# Nanobody variants against an SCP2 domain-containing protein from Bacillales

Target sequence: MEEIKKLFTEIDGALKDNPEQVKGVQAVYQFNFHEDESTVFQLVLNGENSYTTEGKKESPDCTLTMLKEDFLAMAKGELNGTRAFMSGRLRIKGNMGLALKLQSILATYNQTKNL

Starting nanobody, numbered sequentially rather than by an antibody scheme: QVQLVESGGGLVQPGGSLRLSCVASGFTYSPNTLYTSGWFRQAPGKEREGLSRIFSFEGALTSYSDSVKGRFTISRDNAKNTVYLQMNSLKPEDTAVYYCARSEFNVLTGREFEYWGQGTQVTVSS

Predicted structure:
């Protein structure tokens, strides 16, 4: 859990440092973890007012559920998100277009920043 | 509430074809919202068997069990909120009750599907 909190803190900082990558983007992503159903994180994209948070602050447009180790592996580029989706390791509910957009946004940050 | 209704079952001779339909009601289709639809069957004395699966989003990803691959085709008409199973080259072994199922998640197994139809009987006999 400590690693997950650290990663969301790093994402929050990246959003504040480089808000142009999410300019004009409005979406609420929720992240659930199989190991701990009581703990959730959200990524709220609202242009320069984008942030991450622990807990449910907004109604999510897209909910992603996975193991904690799989989330960390995907964030490091060690687990392919499309393959994880196809195998059921990554479970998605809601807007699939936003799920694909998230993958694109994170890839852009990886190219411009050493995440 | 979401309801699934199968149709198109019946009696057919070996080598024949049938097209099953599954109409979903109780919700409005959204082109970007993920839904998984699947076809299953259960013969007397056997466990329920997953046959095929299709996602609702663009690029319609499909899968088939080995028992029906090459003979059955899953498809969907989003405007009619309908999923189809085209069954060709039918064999007596295909005799079963056929069920459609739907989930709001990308699921692979029958235990994880949330909504189920009542089933339609398919009988393949000479």
């Amino acid at each position: 859990m400590e690693e997950i909190k650290k990663l969301f803190t790093e994402i929050d900082g990246a959003l504040k440092d480089n808000p142009e990558q999410v300019k004009g983007v409005q979406a609420v992503y929720q992240f659930n973890f199989h190991e701990d159903e009581s703990t959730v994180f959200q990524l709220v994209l609202n242009g320069e007012n984008s942030y991450t948070t622990e807990g449910k602050k907004e109604s999510p447009d897209c909910t992603l559920t996975m193991l904690k180790e799989d989330f960390l592996a995907m964030a490091k580029g060690e687990l392919n998100g499309t393959r994880a989706f196809m195998s059921g390791r990554l479970r998605i509910k809601g807007n699939m277009g936003l799920a694909l957009k998230l993958q694109s946004i994170l890839a852009t940050y990886n190219q411009t920043k050493n995440l | 509430q979401v309801q699934l209704v199968e149709s198109g079952g019946g009696l057919v001779q070996p080598g024949g074809s049938l097209r099953l339909s599954c109409v979903a009601s109780g919700f409005t289709y959204s082109p970007n919202t993920l839904y998984t639809s699947g076809w299953f069957r259960q013969a007397p004395g056997k466990e329920r068997e997953g046959l095929s699966r299709i996602f609702s989003f663009e690029g319609a990803l499909t899968s088939y069990s080995d028992s029906v691959k090459g003979r059955f085709t899953i498809s969907r008409d989003n405007a009619k909120n309908t999923v189809y199973l085209q069954m060709n080259s039918l064999k007596p072994e295909d005799t079963a009750v056929y069920y459609c199922a739907r989930s709001e998640f990308n699921v692979l197994t029958g235990r994880e599907f949330e909504y189920w139809g009542q089933g339609t009987q398919v009988t393949v006999s000479s």

All structures and outcomes here are computed predictions; none comes from measurement.

## Step 1: T33D

T33D, in the nanobody's CDR1, is predicted to weaken binding. The threonine only grazes target G94, yet with aspartate the complex can no longer be modelled reliably. A negative charge may be costly so close to the target's backbone.

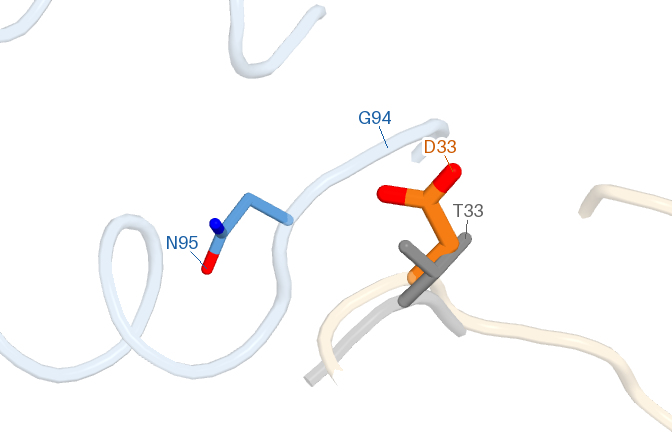
T33D beside target G94 and N95, with the old side chain gray, the new one orange and target residues blue. Dashes in these pictures mark polar contacts in a single prediction; a bond that most other predictions lack is treated as absent in the text.

## Step 2: F57M

In CDR2, F57M also weakens predicted binding. The phenylalanine rests against target M96, while the methionine variant has no dependable placement. Both side chains are hydrophobic, so the ring's shape and rigidity may be what matters.

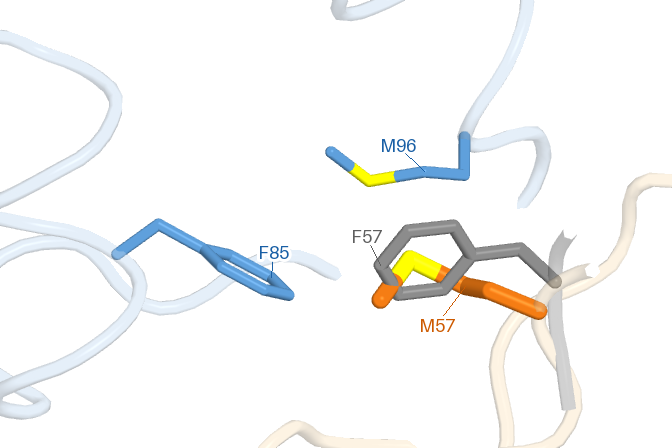
F57M with target F85 and M96.

## Step 3: L34H, F55V, F57L and F105L

Together, L34H, F55V, F57L and F105L are predicted to weaken binding. In the baseline, nanobody L34 lies against target F85 and I92, F55 against target M86, F57 against target M96, and F105 along target R91 and K93. The variant's position is uncertain. Shrinking the aromatics and making L34 polar probably erodes hydrophobic contact, but no single mutation can be blamed.

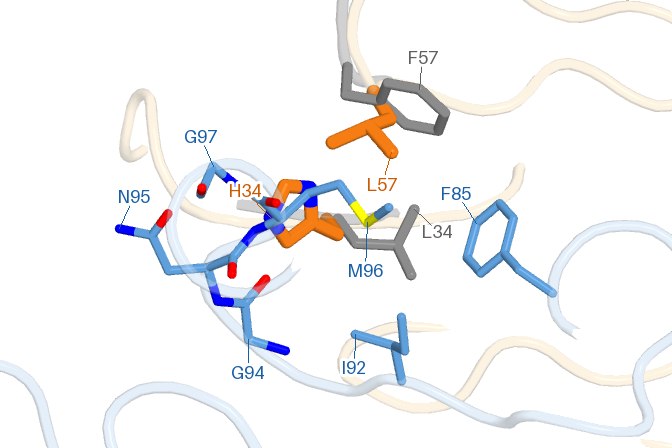
L34H and F57L laid onto the earlier design's pose, near target F85, I92 and M96.

## Step 4: N106H

Weaker binding is predicted for N106H in CDR3. The asparagine hydrogen-bonds to the backbone of target F85, L90 and I92, and also leans on F85. Histidine yields no trustworthy model; although it can form hydrogen bonds, its ring probably cannot reproduce the geometry of the small amide.

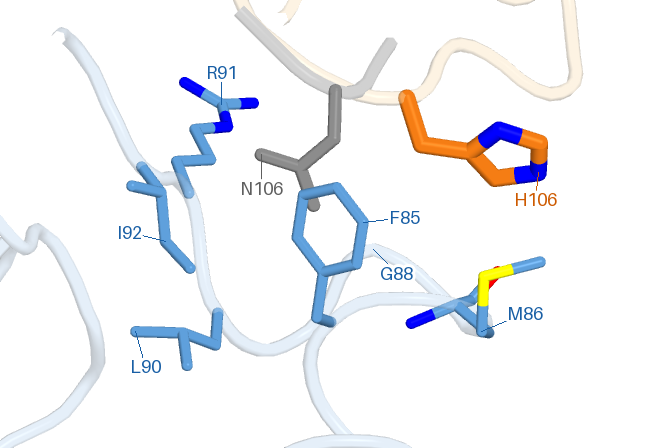
N106H among target F85, L90, R91 and I92.

## Step 5: N106F

At the same position, N106F is likewise predicted to weaken binding. Phenylalanine has no side-chain donor or acceptor to offer the target's backbone, and the variant cannot be placed with confidence. Extra hydrophobic surface seems a poor substitute for the amide.

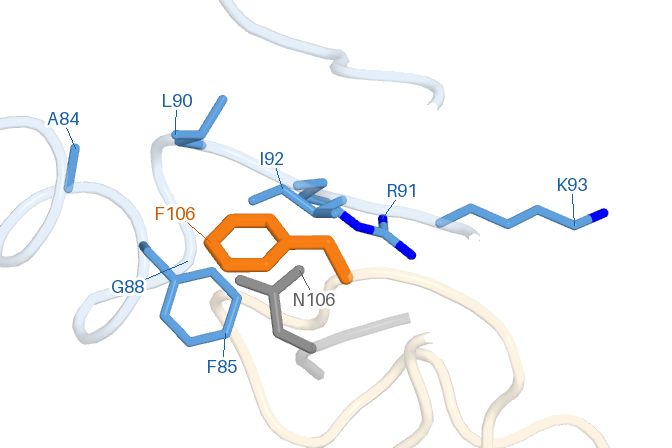
N106F laid onto the earlier design's pose, near target F85, L90 and I92.

## Step 6: F55G

Removing a CDR2 side chain with F55G weakens binding in the prediction. The ring that covered target M86 is gone, and no clear binding arrangement emerges. Lost packing is a likely cause, though glycine may also loosen the loop. The starting design remains the baseline.

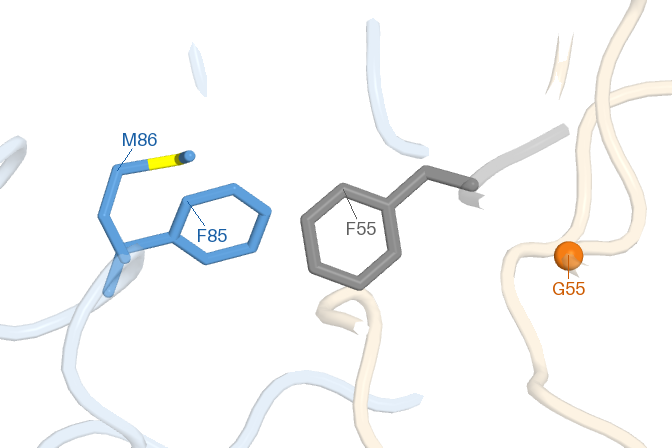
F55G next to target F85 and M86.

## Step 7: F105Q

F105Q, in CDR3, is predicted to strengthen binding and becomes the baseline. Phenylalanine lies along target R91 and K93, whereas glutamine only brushes these residues and target I92. A polar side chain is reasonable beside this basic strand, but the lighter contacts do not explain the gain.

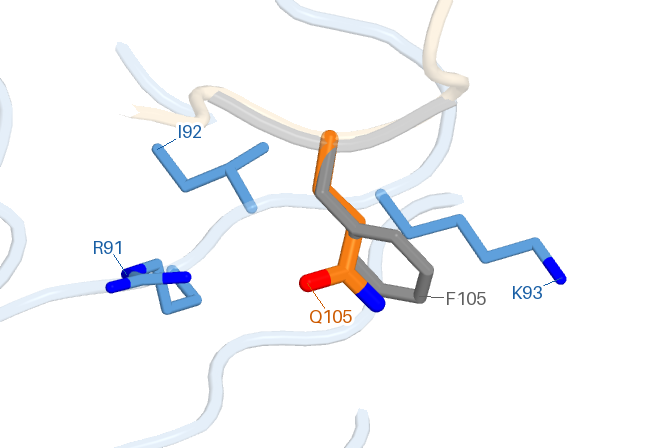
F105Q alongside target R91, I92 and K93.

## Step 8: L108Y

Predicted binding strengthens again with L108Y, which is carried forward. The CDR3 leucine sits against target S87 and G88. Tyrosine keeps the G88 contact, reaches target M86 and R91, and hydrogen-bonds to the backbone of target F85. A broad ring with a polar tip plausibly suits this spot, where a helix gives way to a loop.

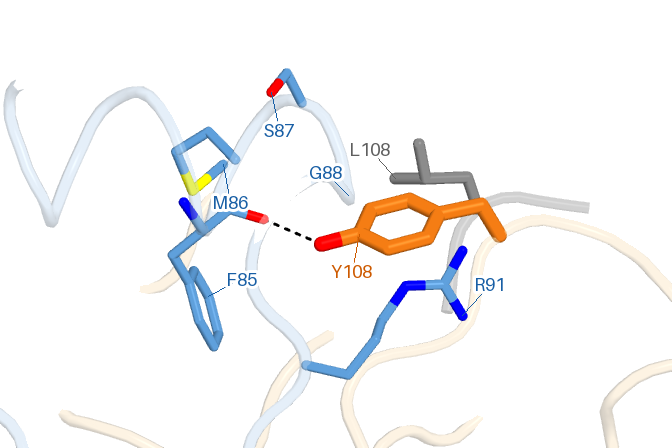
L108Y with target F85, M86, S87, G88 and R91.

## Step 9: N32H, E104R, N106M and E112S

Combining N32H, E104R, N106M and E112S is predicted to weaken binding greatly. In the baseline, nanobody N32 pairs its backbone with that of target M96, E104 skims the target around K93, N106 bonds to the target's backbone, and E112 forms a salt bridge with target R91. No reliable complex results. Losing the amide and the acids while putting arginine near a lysine could all contribute.

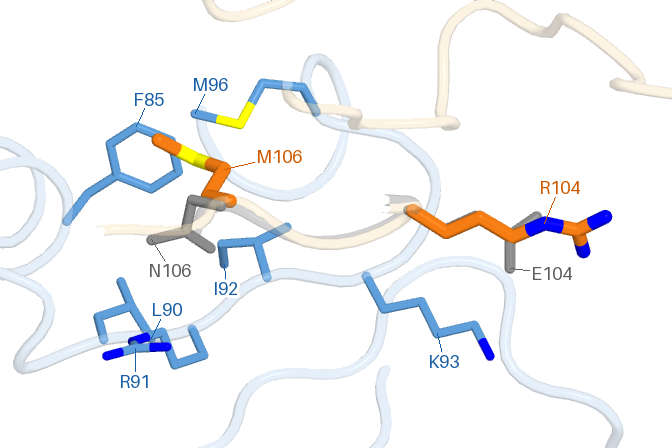
N106M and E104R laid onto the earlier design's pose, near target F85, L90, I92 and K93.

## Step 10: T33Y

T33Y leaves predicted binding essentially unchanged, so threonine stays. Tyrosine turns a glancing contact with target G94 and N95 into real packing, without evident benefit. Since a large ring fits here, the earlier trouble with aspartate is unlikely to be crowding.

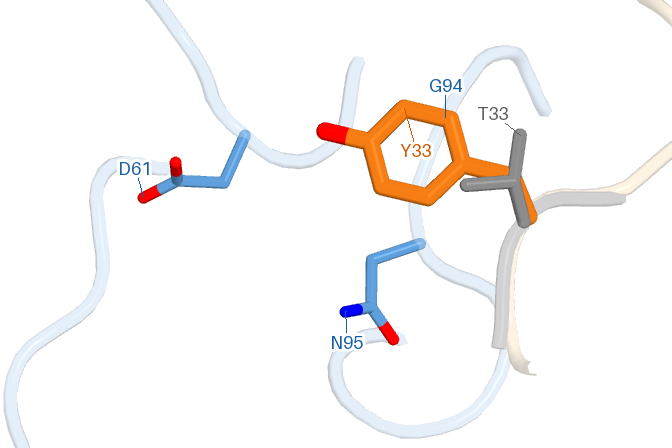
T33Y near target D61, G94 and N95.

## Step 11: L61P, Q105F, V107A and G110E

As a group, L61P, Q105F, V107A and G110E are predicted to strengthen binding, and all enter the baseline. In CDR2, proline touches target M86 as leucine did. The restored F105 spans target R91 and K93, where glutamine had settled against K93. Nanobody A107 gives up valine's faint contact with target R91, and position 110 has no persistent partner before or after.

Elsewhere, nanobody F55 loses its packing with target F85, as do N106 and Y108 with target R91. These contacts do not account for the improvement, and the grouped result does not show that phenylalanine itself beats glutamine.

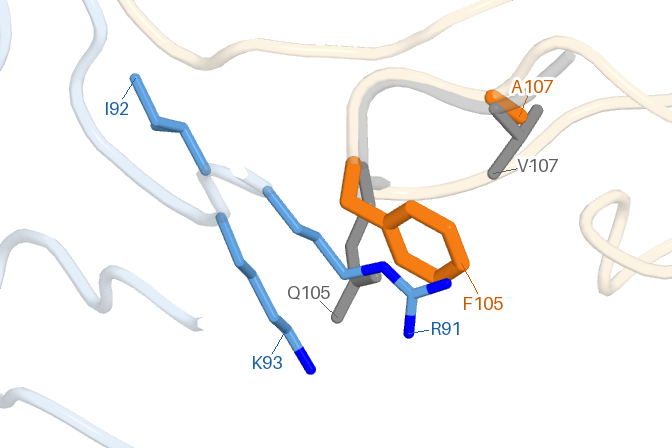
Q105F and V107A beside target R91, I92 and K93.

## Step 12: R111E

The charge reversal R111E makes no appreciable difference to predicted binding and is not kept. Neither side chain at this CDR3 position engages the target steadily, which fits the neutral result.

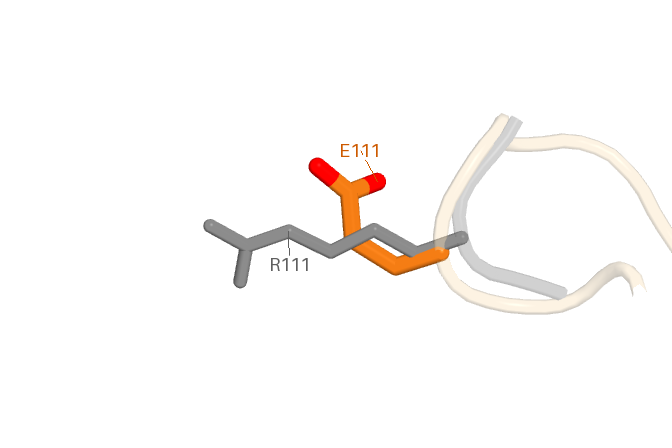
R111E, with no target residue close enough to be drawn.

## Step 13: N32I, E104Y, F105Y and Y108F

Binding is predicted to weaken when N32I, E104Y, F105Y and Y108F are made together. Nanobody I32 keeps the backbone bond to target M96 and adds contact with target N95, while Y105 extends its packing to target I92. However, nanobody Y104 lies on target K93 without the salt bridge, and F108 stays against target M86 and G88 without the hydrogen bond to F85. The polar losses may outweigh the added packing, though neither is tested alone.

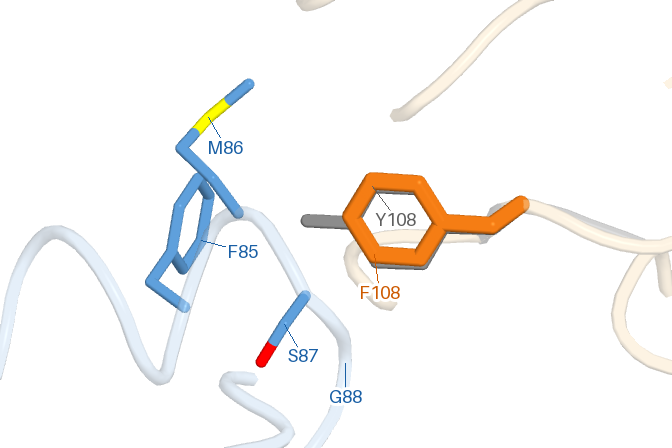
Y108F with target F85, M86, S87 and G88.

## Step 14: L34N

On its own, L34N in CDR1 is predicted to weaken binding sharply. Leucine nestles against target F85 and I92. Asparagine retains the F85 contact and the backbone bond to target G94, touches target M96, and trades packing on I92 for a hydrogen bond to its backbone.

The change also spreads. Nanobody F57 shifts from target M96 to M86, F105 picks up target I92, N106 gains a backbone hydrogen bond with target R91, and E112 loses its salt bridge to that arginine. The new bonds apparently cannot repay the cost of putting a polar group in a hydrophobic patch.

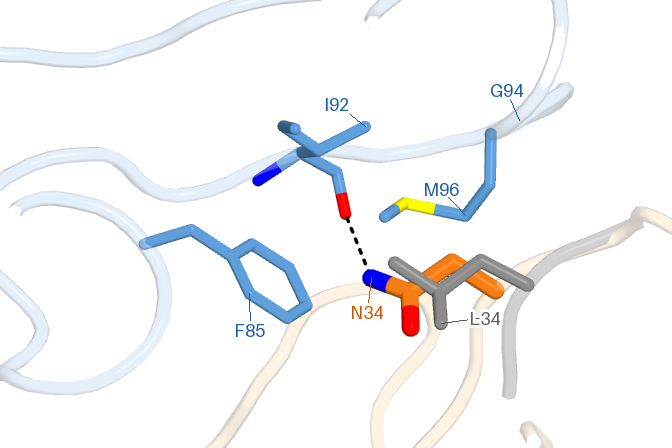
L34N among target F85, I92, G94 and M96.

## Step 15: N32Y, L34Y, F105Q and N106W

With N32Y, L34Y, F105Q and N106W, predicted binding weakens severely. The baseline relies on nanobody N32 for a backbone bond to target M96, L34 and F105 for packing, and N106 for bonds to the target's backbone; the variant is too uncertain to assign contacts. Bulky rings at 34 and 106 may crowd target F85 and I92, but their effects are not isolated.

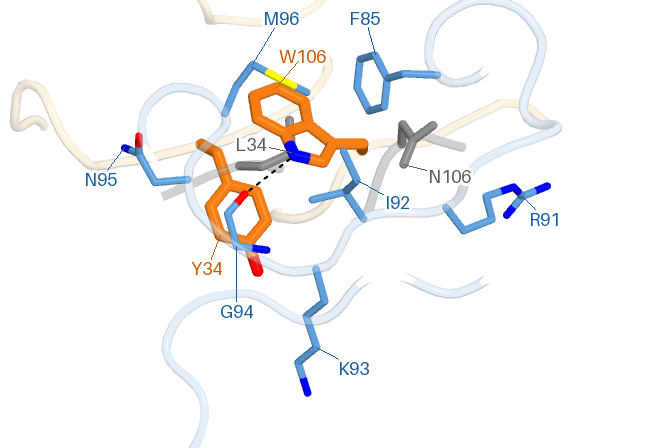
N106W and L34Y near target F85, R91, I92 and G94.

## The final design and what the target wants

The best design is the baseline from step 11, which differs from the start by L61P, V107A, L108Y and G110E. It is predicted to bind far more strongly than the start, through a confidently modelled interface.

Final sequence: QVQLVESGGGLVQPGGSLRLSCVASGFTYSPNTLYTSGWFRQAPGKEREGLSRIFSFEGAPTSYSDSVKGRFTISRDNAKNTVYLQMNSLKPEDTAVYYCARSEFNAYTEREFEYWGQGTQVTVSS

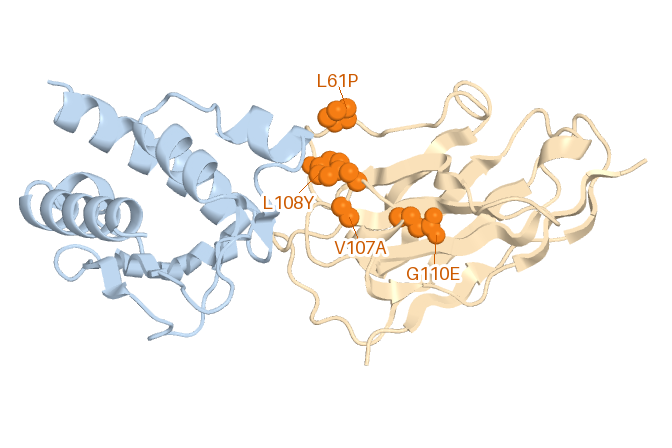
The final complex, with the target pale blue, the nanobody pale orange and side chains that differ from the start as orange spheres.

The predictions favor hydrophobic cover for target F85, M86, I92 and M96, supplied by a leucine at nanobody position 34 and phenylalanines at 55 and 57, with proline or leucine at 61. They also favor hydrogen bonds to the target's backbone, from the main chain at 32 and 34, a compact asparagine at 106 and a tyrosine at 108. Along the basic strand, nanobody glutamates 104 and 112 pair with target K93 and R91, respectively, although their value is inferred only from contacts and grouped mutations. Nanobody position 105 can hold glutamine or phenylalanine, with glutamine ahead in the only isolated comparison.

On the nanobody, the predictions argue against aspartate at 33, a polar residue at 34, removing the rings at 55 or 57, and larger side chains at 106. Extra contacts alone are a poor guide: what appears to count is matching each side chain's shape and polarity to the surface it faces.